Client: The target is the small subunit of an NADH-dependent nitrite reductase from Mycobacteriaceae: MTLLNDVKTWTTACRYDFLIPNRGVGVLLPDGAQAALFRLDDGTVHAVGNIDPFSGAAVMSRGIVGDRGGRATVQSPIKKQAFALDDGTCLDDPDHSLPVYETRITPDGEVQLAS

My starting design is a 79-residue minibinder: NPLKEQGEYALKKFEEALKKLEKKKSDDKEIKENIIKLIEEFIKDAKEFIERPDEDDQPSRVLQIQQFMNFLNFLAKLQ

Structure prediction before any mutation:
Amino acid sequence: MTLLNDVKTWTTACRYDFLIPNRGVGVLLPDGAQAALFRLDDGTVHAVGNIDPFSGAAVMSRGIVGDRGGRATVQSPIKKQAFALDDGTCLDDPDHSLPVYETRITPDGEVQLAS
Amino acid sequence: NPLKEQGEYALKKFEEALKKLEKKKSDDKEIKENIIKLIEEFIKDAKEFIERPDEDDQPSRVLQIQQFMNFLNFLAKLQ
């Protein structure tokens, strides 16, 4: 049984093959929020908020993908704070995080985000 | 075309911001250079946006304008 506040809206972002590994793309969600979507070298996809909380700029899709302690990260392209792609936690400042959006790859090759 | 006009406005403002930032002395040289690189990326994107006659992809074009305007707001706050 799905509770009312558990209802997900799936938004098609792009074709999976459109994504370049370690390059982000922006996605506009139905509520007007912007996500940053990444494909990693292992083929997994991750989506986080596009707004960098330290600068206020919607630039996380232009961030630098990396790895810290075995966790995939994205660094802000401005101030370089790193955020874990799995839970959005800022590894340089635990008081900040990015929202994380569930992703899926459909059988016909679309990448979708839940919001 | 209102979207094309918004792209042209953004391009002009990005180019103005680049000139101002290049002349400005900065306490943090690395952050300044990071912002210059971003402005150059946004300039490239705005030029491509203006030159694209494809109107089939309205949602992505609206998203790009939102990103341009958000980044302009950030640049304005740098003073």

Where do they meet?

Consultant: Mostly at the target's loops. The binder's second helix lies against target Arg62, Pro77 and Ile78, while its third reaches target Ser55, Ala57, Val59 and the strand from Gly26 to Leu28. Every structure and effect I describe is a model's prediction, plausible but untested by experiment.

Client: For the first step, what about the binder mutations Asn34Asp + Leu63Tyr?

Consultant: Predicted binding is much weaker. On helix 2, Asp34 forms a salt bridge with target Lys80 but gives up the asparagine's hydrogen bond to the target's Ile78 backbone. On helix 3, Tyr63 keeps the leucine's contacts and adds a hydrogen bond to the target's Val27 backbone. Either mutation could be responsible.

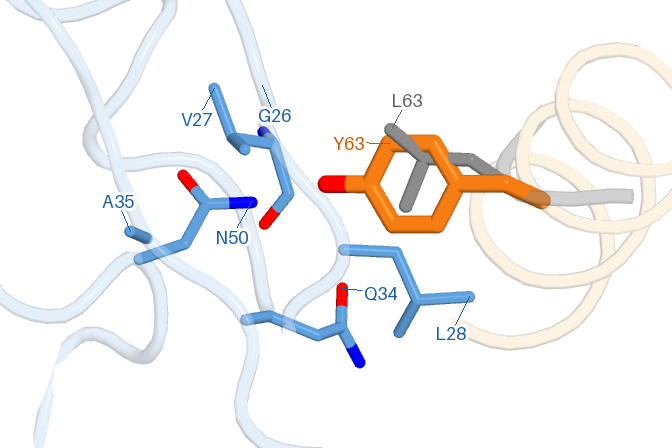
Leu63Tyr beside target Gly26, Val27, Leu28 and Gln34, with the old side chain gray, the new one orange and target residues blue. Only one of the repeated predictions is pictured each time, with dashes for its possible hydrogen bonds; a bond that most other predictions lack is treated as absent in the text.

Client: And Asn34Asp + Asn70Ala?

Consultant: The calculation strongly disfavors it. Position 70, on helix 3, only grazes the target either way. Asp34 again trades target Ile78 for Lys80, and binder Ile35 and Phe71 lose their packing. The recurring aspartate is the likelier cause, since it cannot donate a hydrogen bond as asparagine does.

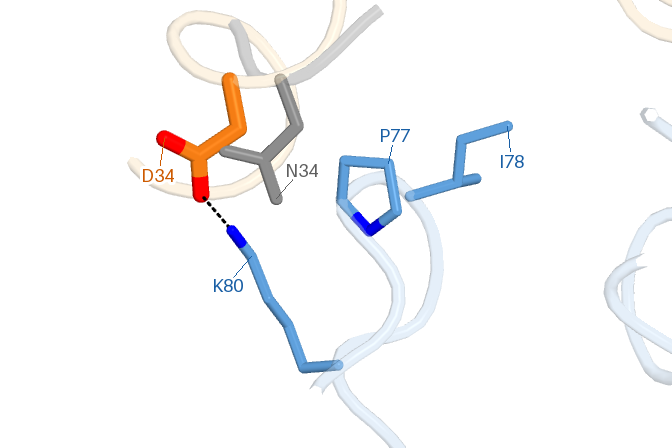
Asn34Asp near target Pro77, Ile78 and Lys80.

Client: How does Asn34Gln + Leu63Glu fare?

Consultant: It is predicted to be very harmful. The model finds no reliable placement for the binder, so I cannot describe new contacts. Putting a charge where leucine covers target Val27 and Leu28 may be costly, and glutamine may be too long to replace asparagine.

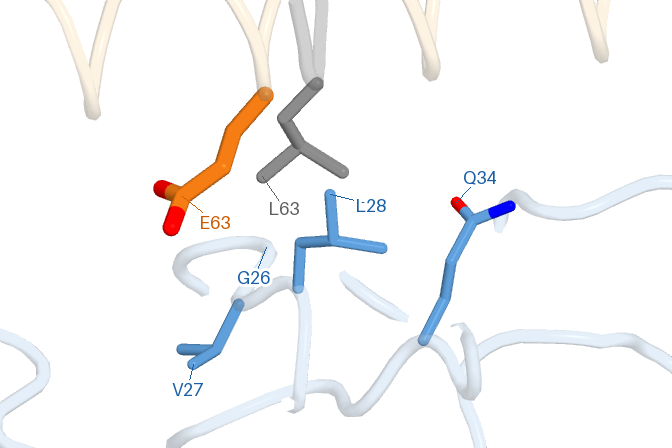
Leu63Glu with target Gly26, Val27, Leu28 and Gln34.

Client: What about Asn34Val + Leu63Trp?

Consultant: This is predicted to weaken binding greatly. Valine's side chain cannot hydrogen-bond and only brushes target Ile78, which also loses binder Ile35. Trp63 still covers the target strand but misses target Gln34, so extra bulk brings no wider contact.

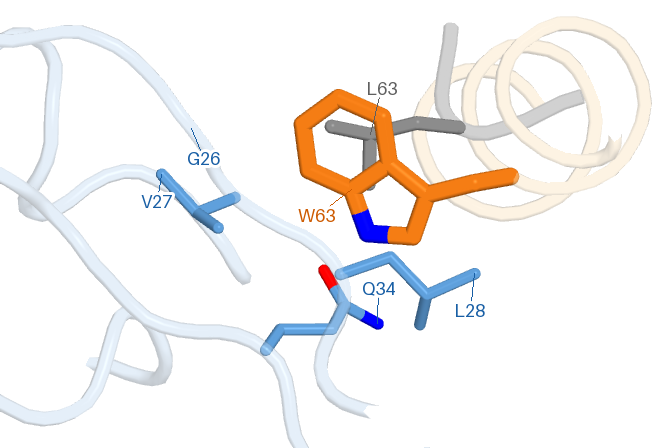
Leu63Trp against target Gly26, Val27, Leu28 and Gln34.

Client: What does Glu15Lys + Gln58Val do?

Consultant: Predicted binding is stronger, and this becomes the working design. Position 15, on helix 1, has no lasting target contact before or after. Neither does the binder's loop residue Gln58, but valine there rests against target Cys14 and Phe18. That new hydrophobic contact is the likely benefit, though the charge reversal may contribute.

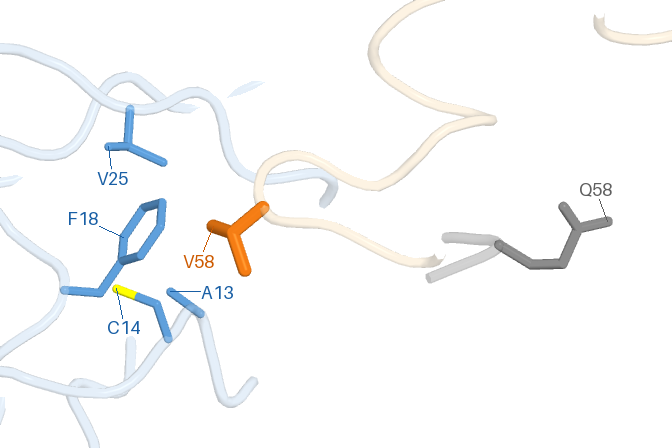
Gln58Val near target Ala13, Cys14, Phe18 and Val25, with the old binder laid onto the new pose.

Client: From there, Phe42Gln + Val58Ala?

Consultant: The pair is heavily disfavored by the calculation. On helix 2, the Phe42 ring lies against target Arg62, and glutamine replaces that packing with a hydrogen bond. Alanine appears too short to reach target Cys14 and Phe18. Both mutations remove nonpolar surface, which probably explains the loss.

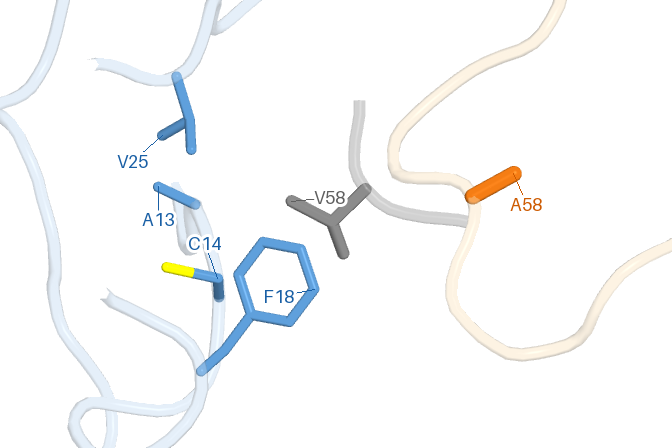
Val58Ala near target Ala13, Cys14, Phe18 and Val25.

Client: And Asn70Ser + Phe74Glu?

Consultant: Predicted binding is far weaker. Ser70 retains the hydrogen bond that asparagine makes to the target's Ala58 backbone in the working design. Further along helix 3, Phe74 covers target Ala57 and Ile78, whereas glutamate leaves Ile78 and lies against target Ser55 and Ala57. I suspect the charge suits this largely nonpolar surface poorly.

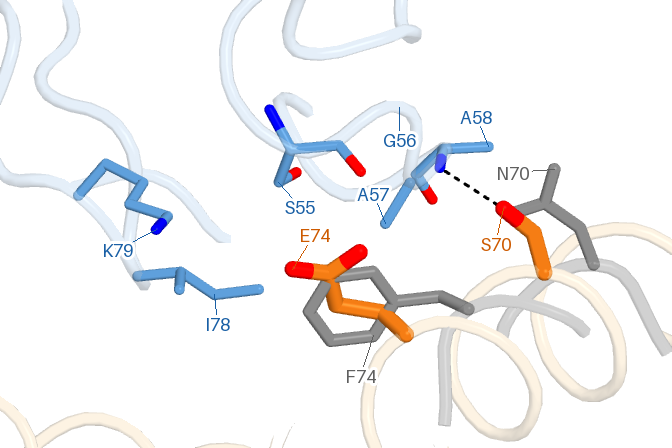
Phe74Glu and Asn70Ser with target Ser55 to Ala58, Ile78 and Lys79.

Client: What happens with Ile35Val + Phe49Ile?

Consultant: These helix 2 mutations are predicted to be helpful, and both are carried forward. The shorter Val35 only skims target Ile78, and position 49 has no persistent target contact either way. Binder Asn70 gains a hydrogen bond to the target's Gly56 backbone and packing on target Ala57. The helices may settle differently, but the mutated residues' own contacts don't explain the gain.

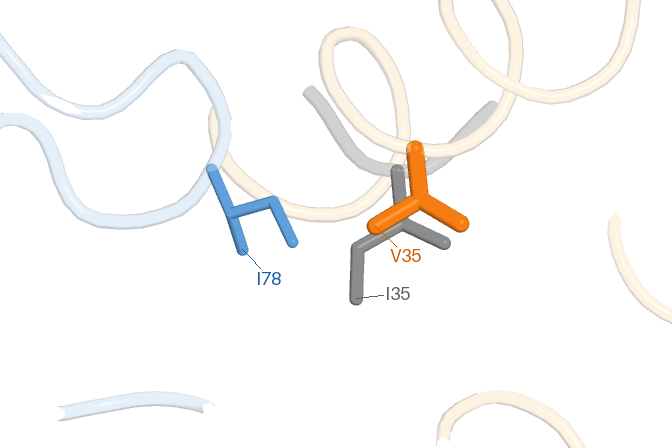
Ile35Val beside target Ile78.

Client: What about Glu41Arg + Asp45Glu?

Consultant: That is predicted to be severely harmful. Both original helix 2 residues form salt bridges with target Arg62. Glu45 preserves its bridge, but Arg41 puts a positive charge beside another, and binder Phe42 slips off target Val59. Repulsion is the likely cause, despite a new hydrogen bond from binder Gln67 to that target arginine.

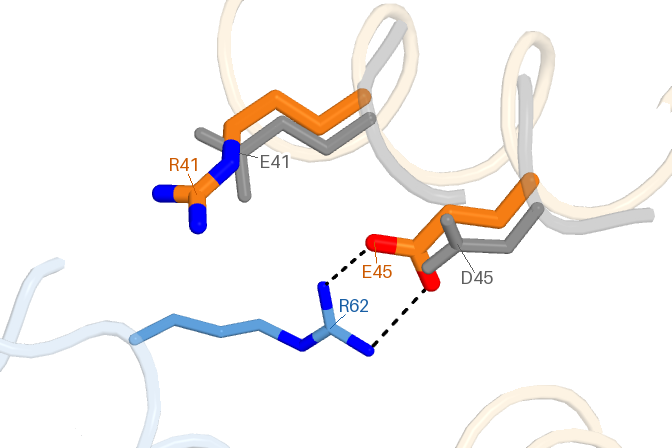
Glu41Arg and Asp45Glu around target Arg62.

Client: Leu38Ile + Asn70Ser?

Consultant: Together they are predicted to be harmless, with no real gain, so the working design stands. On helix 2, Ile38 keeps target Pro77 and Ile78 but loses Arg62. Ser70 holds the hydrogen bond to target Ala58 and drops the one to Gly56. New hydrogen bonds from binder Gln66 and Gln67 may offset packing lost elsewhere.

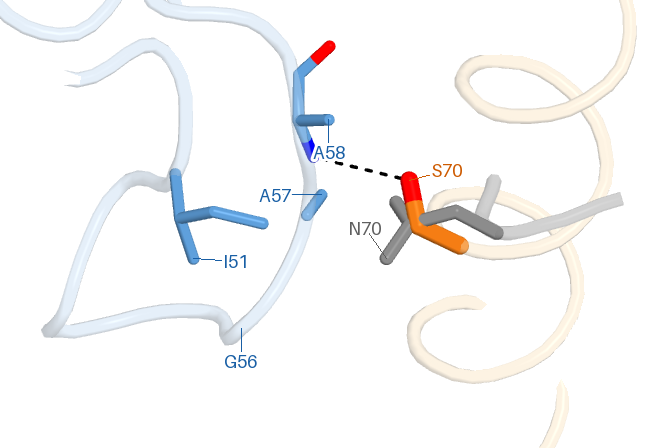
Asn70Ser near target Ile51, Gly56, Ala57 and Ala58.

Client: And Gln67Met + Asn70Ser?

Consultant: This is predicted to strengthen binding and becomes the working design. On helix 3, Gln67 only brushes its target neighbors, whereas the flexible, nonpolar methionine settles on target Ala58. Ser70 keeps the hydrogen bonds to the target's Gly56 and Ala58 backbones. Nearby packing rearranges, with binder Phe71 moving from target Val59 to Ile78 and binder Leu38 reaching Val59. Methionine plausibly drives the gain, though it is not tried alone.

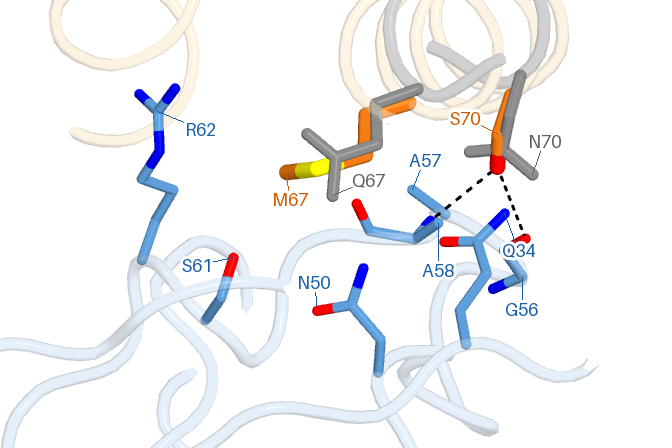
Asn70Ser and Gln67Met near target Gly56, Ala57, Ala58, Ser61 and Arg62.

Client: How about Leu38Phe + Leu63Pro?

Consultant: The calculation strongly disfavors them. Phe38 touches the same target residues as leucine, but Pro63 keeps only target Gly26, abandoning Val27, Leu28 and Gln34. Proline can also distort a helix. Binder Glu41 loses its salt bridge, and Ser70 its hydrogen bond to target Gly56.

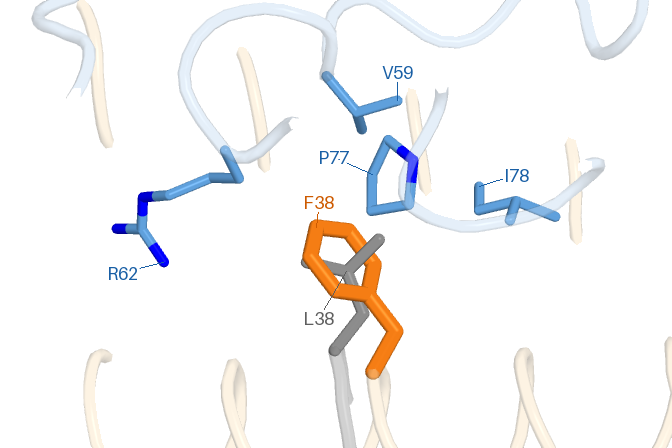
Leu38Phe among target Val59, Arg62, Pro77 and Ile78.

Client: And Ile31Tyr + Leu38Phe?

Consultant: Predicted binding is much weaker here too. On helix 2, Tyr31 rests on target Ile78, which isoleucine only grazes. However, the binder loses Asn34's hydrogen bond, Glu41's salt bridge and Phe42's contact with target Val59. That bridge disappears in both Phe38 variants, suggesting the ring crowds its neighbors.

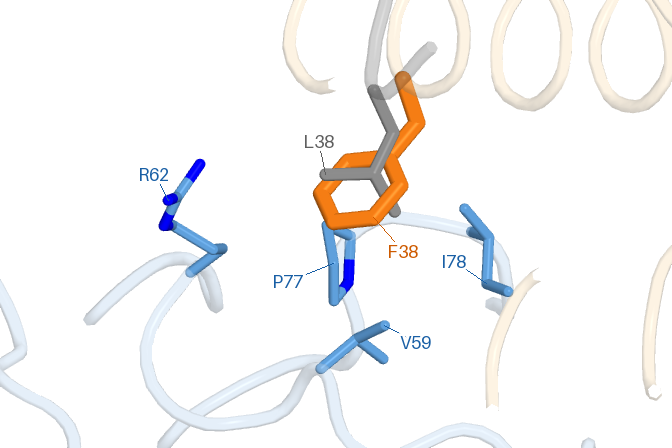
Leu38Phe with target Val59, Arg62, Pro77 and Ile78.

Client: What does Glu30Asp + Ile31Met give?

Consultant: Predicted binding is essentially unchanged, so neither is kept. Shortening residue 30, on helix 2, removes a faint contact with target Lys80, while Met31 packs against target Ile78. Extra contact at this edge seems to add little.

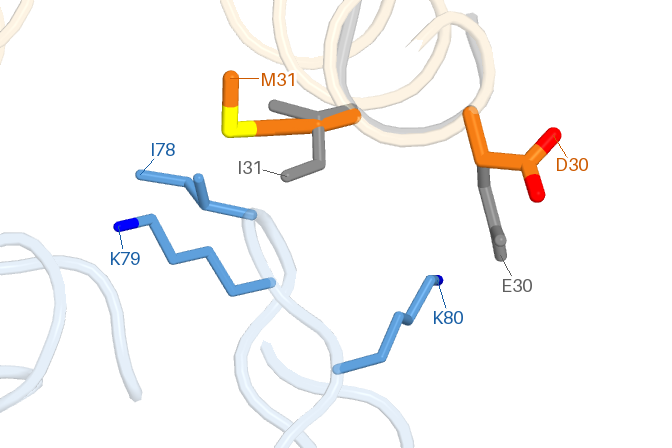
Ile31Met and Glu30Asp near target Ile78, Lys79 and Lys80.

Client: Glu30Asp + Gln66Leu?

Consultant: The calculation neither favors nor disfavors this, and the working design stays. Asp30 again makes no lasting contact. On helix 3, Leu66 exchanges a hydrogen bond with target Gln34 for packing against target Leu28, apparently an even trade.

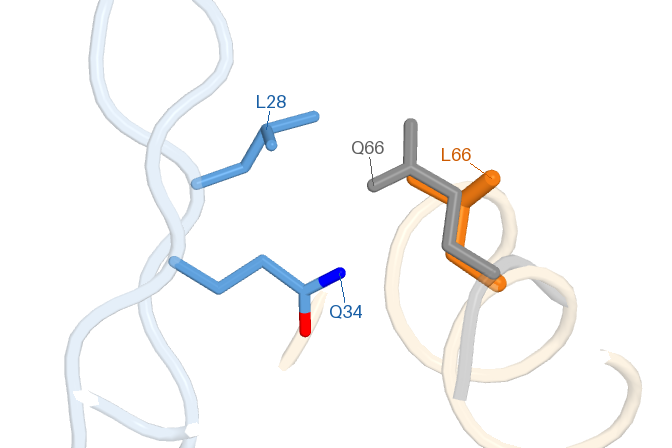
Gln66Leu beside target Leu28 and Gln34.

Client: What about Glu33Lys + Lys44Ala?

Consultant: They are predicted to be harmless but no help, and are left out. Neither helix 2 position engages the target before or after, which probably explains why changing their charges matters so little.

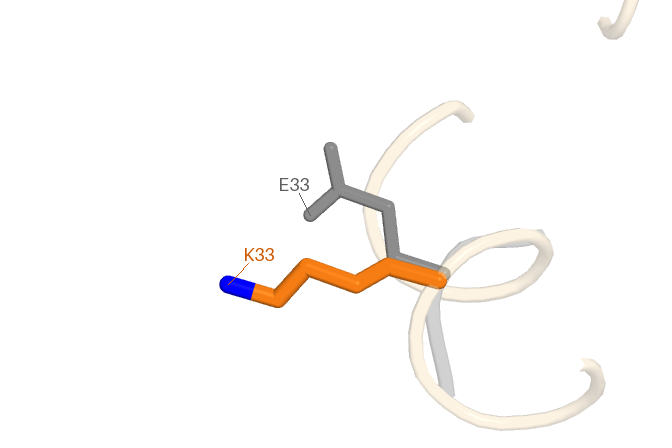
Glu33Lys, with no target residue close enough to be drawn.

Client: And Met67Gln + Phe71Met?

Consultant: This is predicted to weaken binding, so it is not adopted. Gln67 hydrogen-bonds to target Ser61 and the Ala58 backbone in place of methionine's packing, while Met71 stays on target Ile78. Binder Ser70 loses its hydrogen bond to target Gly56 and its packing on Ala58. That fits a nonpolar preference at position 67, although losing the ring at 71 may also matter.

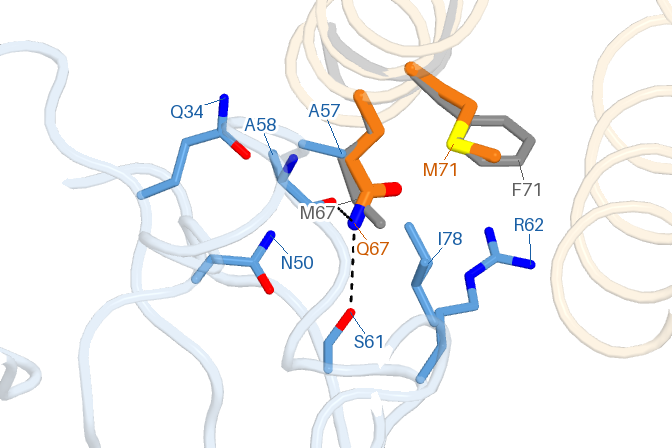
Met67Gln and Phe71Met near target Ala57, Ala58, Ser61, Arg62 and Ile78.

Client: Which design comes out best overall?

Consultant: The one carrying Glu15Lys + Ile35Val + Phe49Ile + Gln58Val + Gln67Met + Asn70Ser. Its predicted binding is far stronger than the starting design's, and the model is confident about its interface. Its sequence is: NPLKEQGEYALKKFKEALKKLEKKKSDDKEIKENVIKLIEEFIKDAKEIIERPDEDDVPSRVLQIQMFMSFLNFLAKLQ

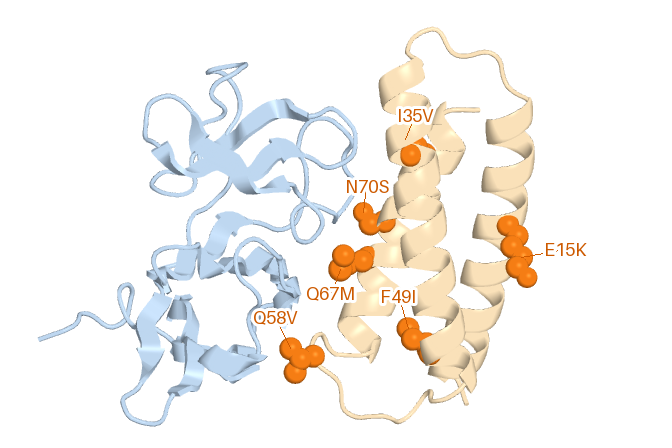
The whole final complex, with the target pale blue, the binder pale orange and side chains that differ from the start as orange spheres.

Client: So what does this target want from a binder?

Consultant: The predictions favor nonpolar packing with precisely placed polar groups, though paired mutations leave individual roles uncertain. On binder helix 2, they favor Asn34 bonding to the target's Ile78 backbone, leucine or isoleucine at 38, and Phe42 against target Val59 and Arg62, with acidic residues at 41 and 45 pairing with that arginine.

They also favor binder Val58 against target Phe18, Leu63 on the target strand and Met67 on target Ala58. A small hydrogen-bonding residue at binder position 70 suits the target's Gly56 and Ala58 backbones, and binder Phe71 and Phe74 cover target Ile78. Binder positions 30, 33, 44 and 66 look tolerant.

The calculation disfavors designs that replace binder Asn34 or Leu63, put a ring at 38, bring positive charge beside target Arg62, or make 42 or 74 polar. A new hydrogen bond or salt bridge is no assurance of stronger predicted binding when it costs an existing contact.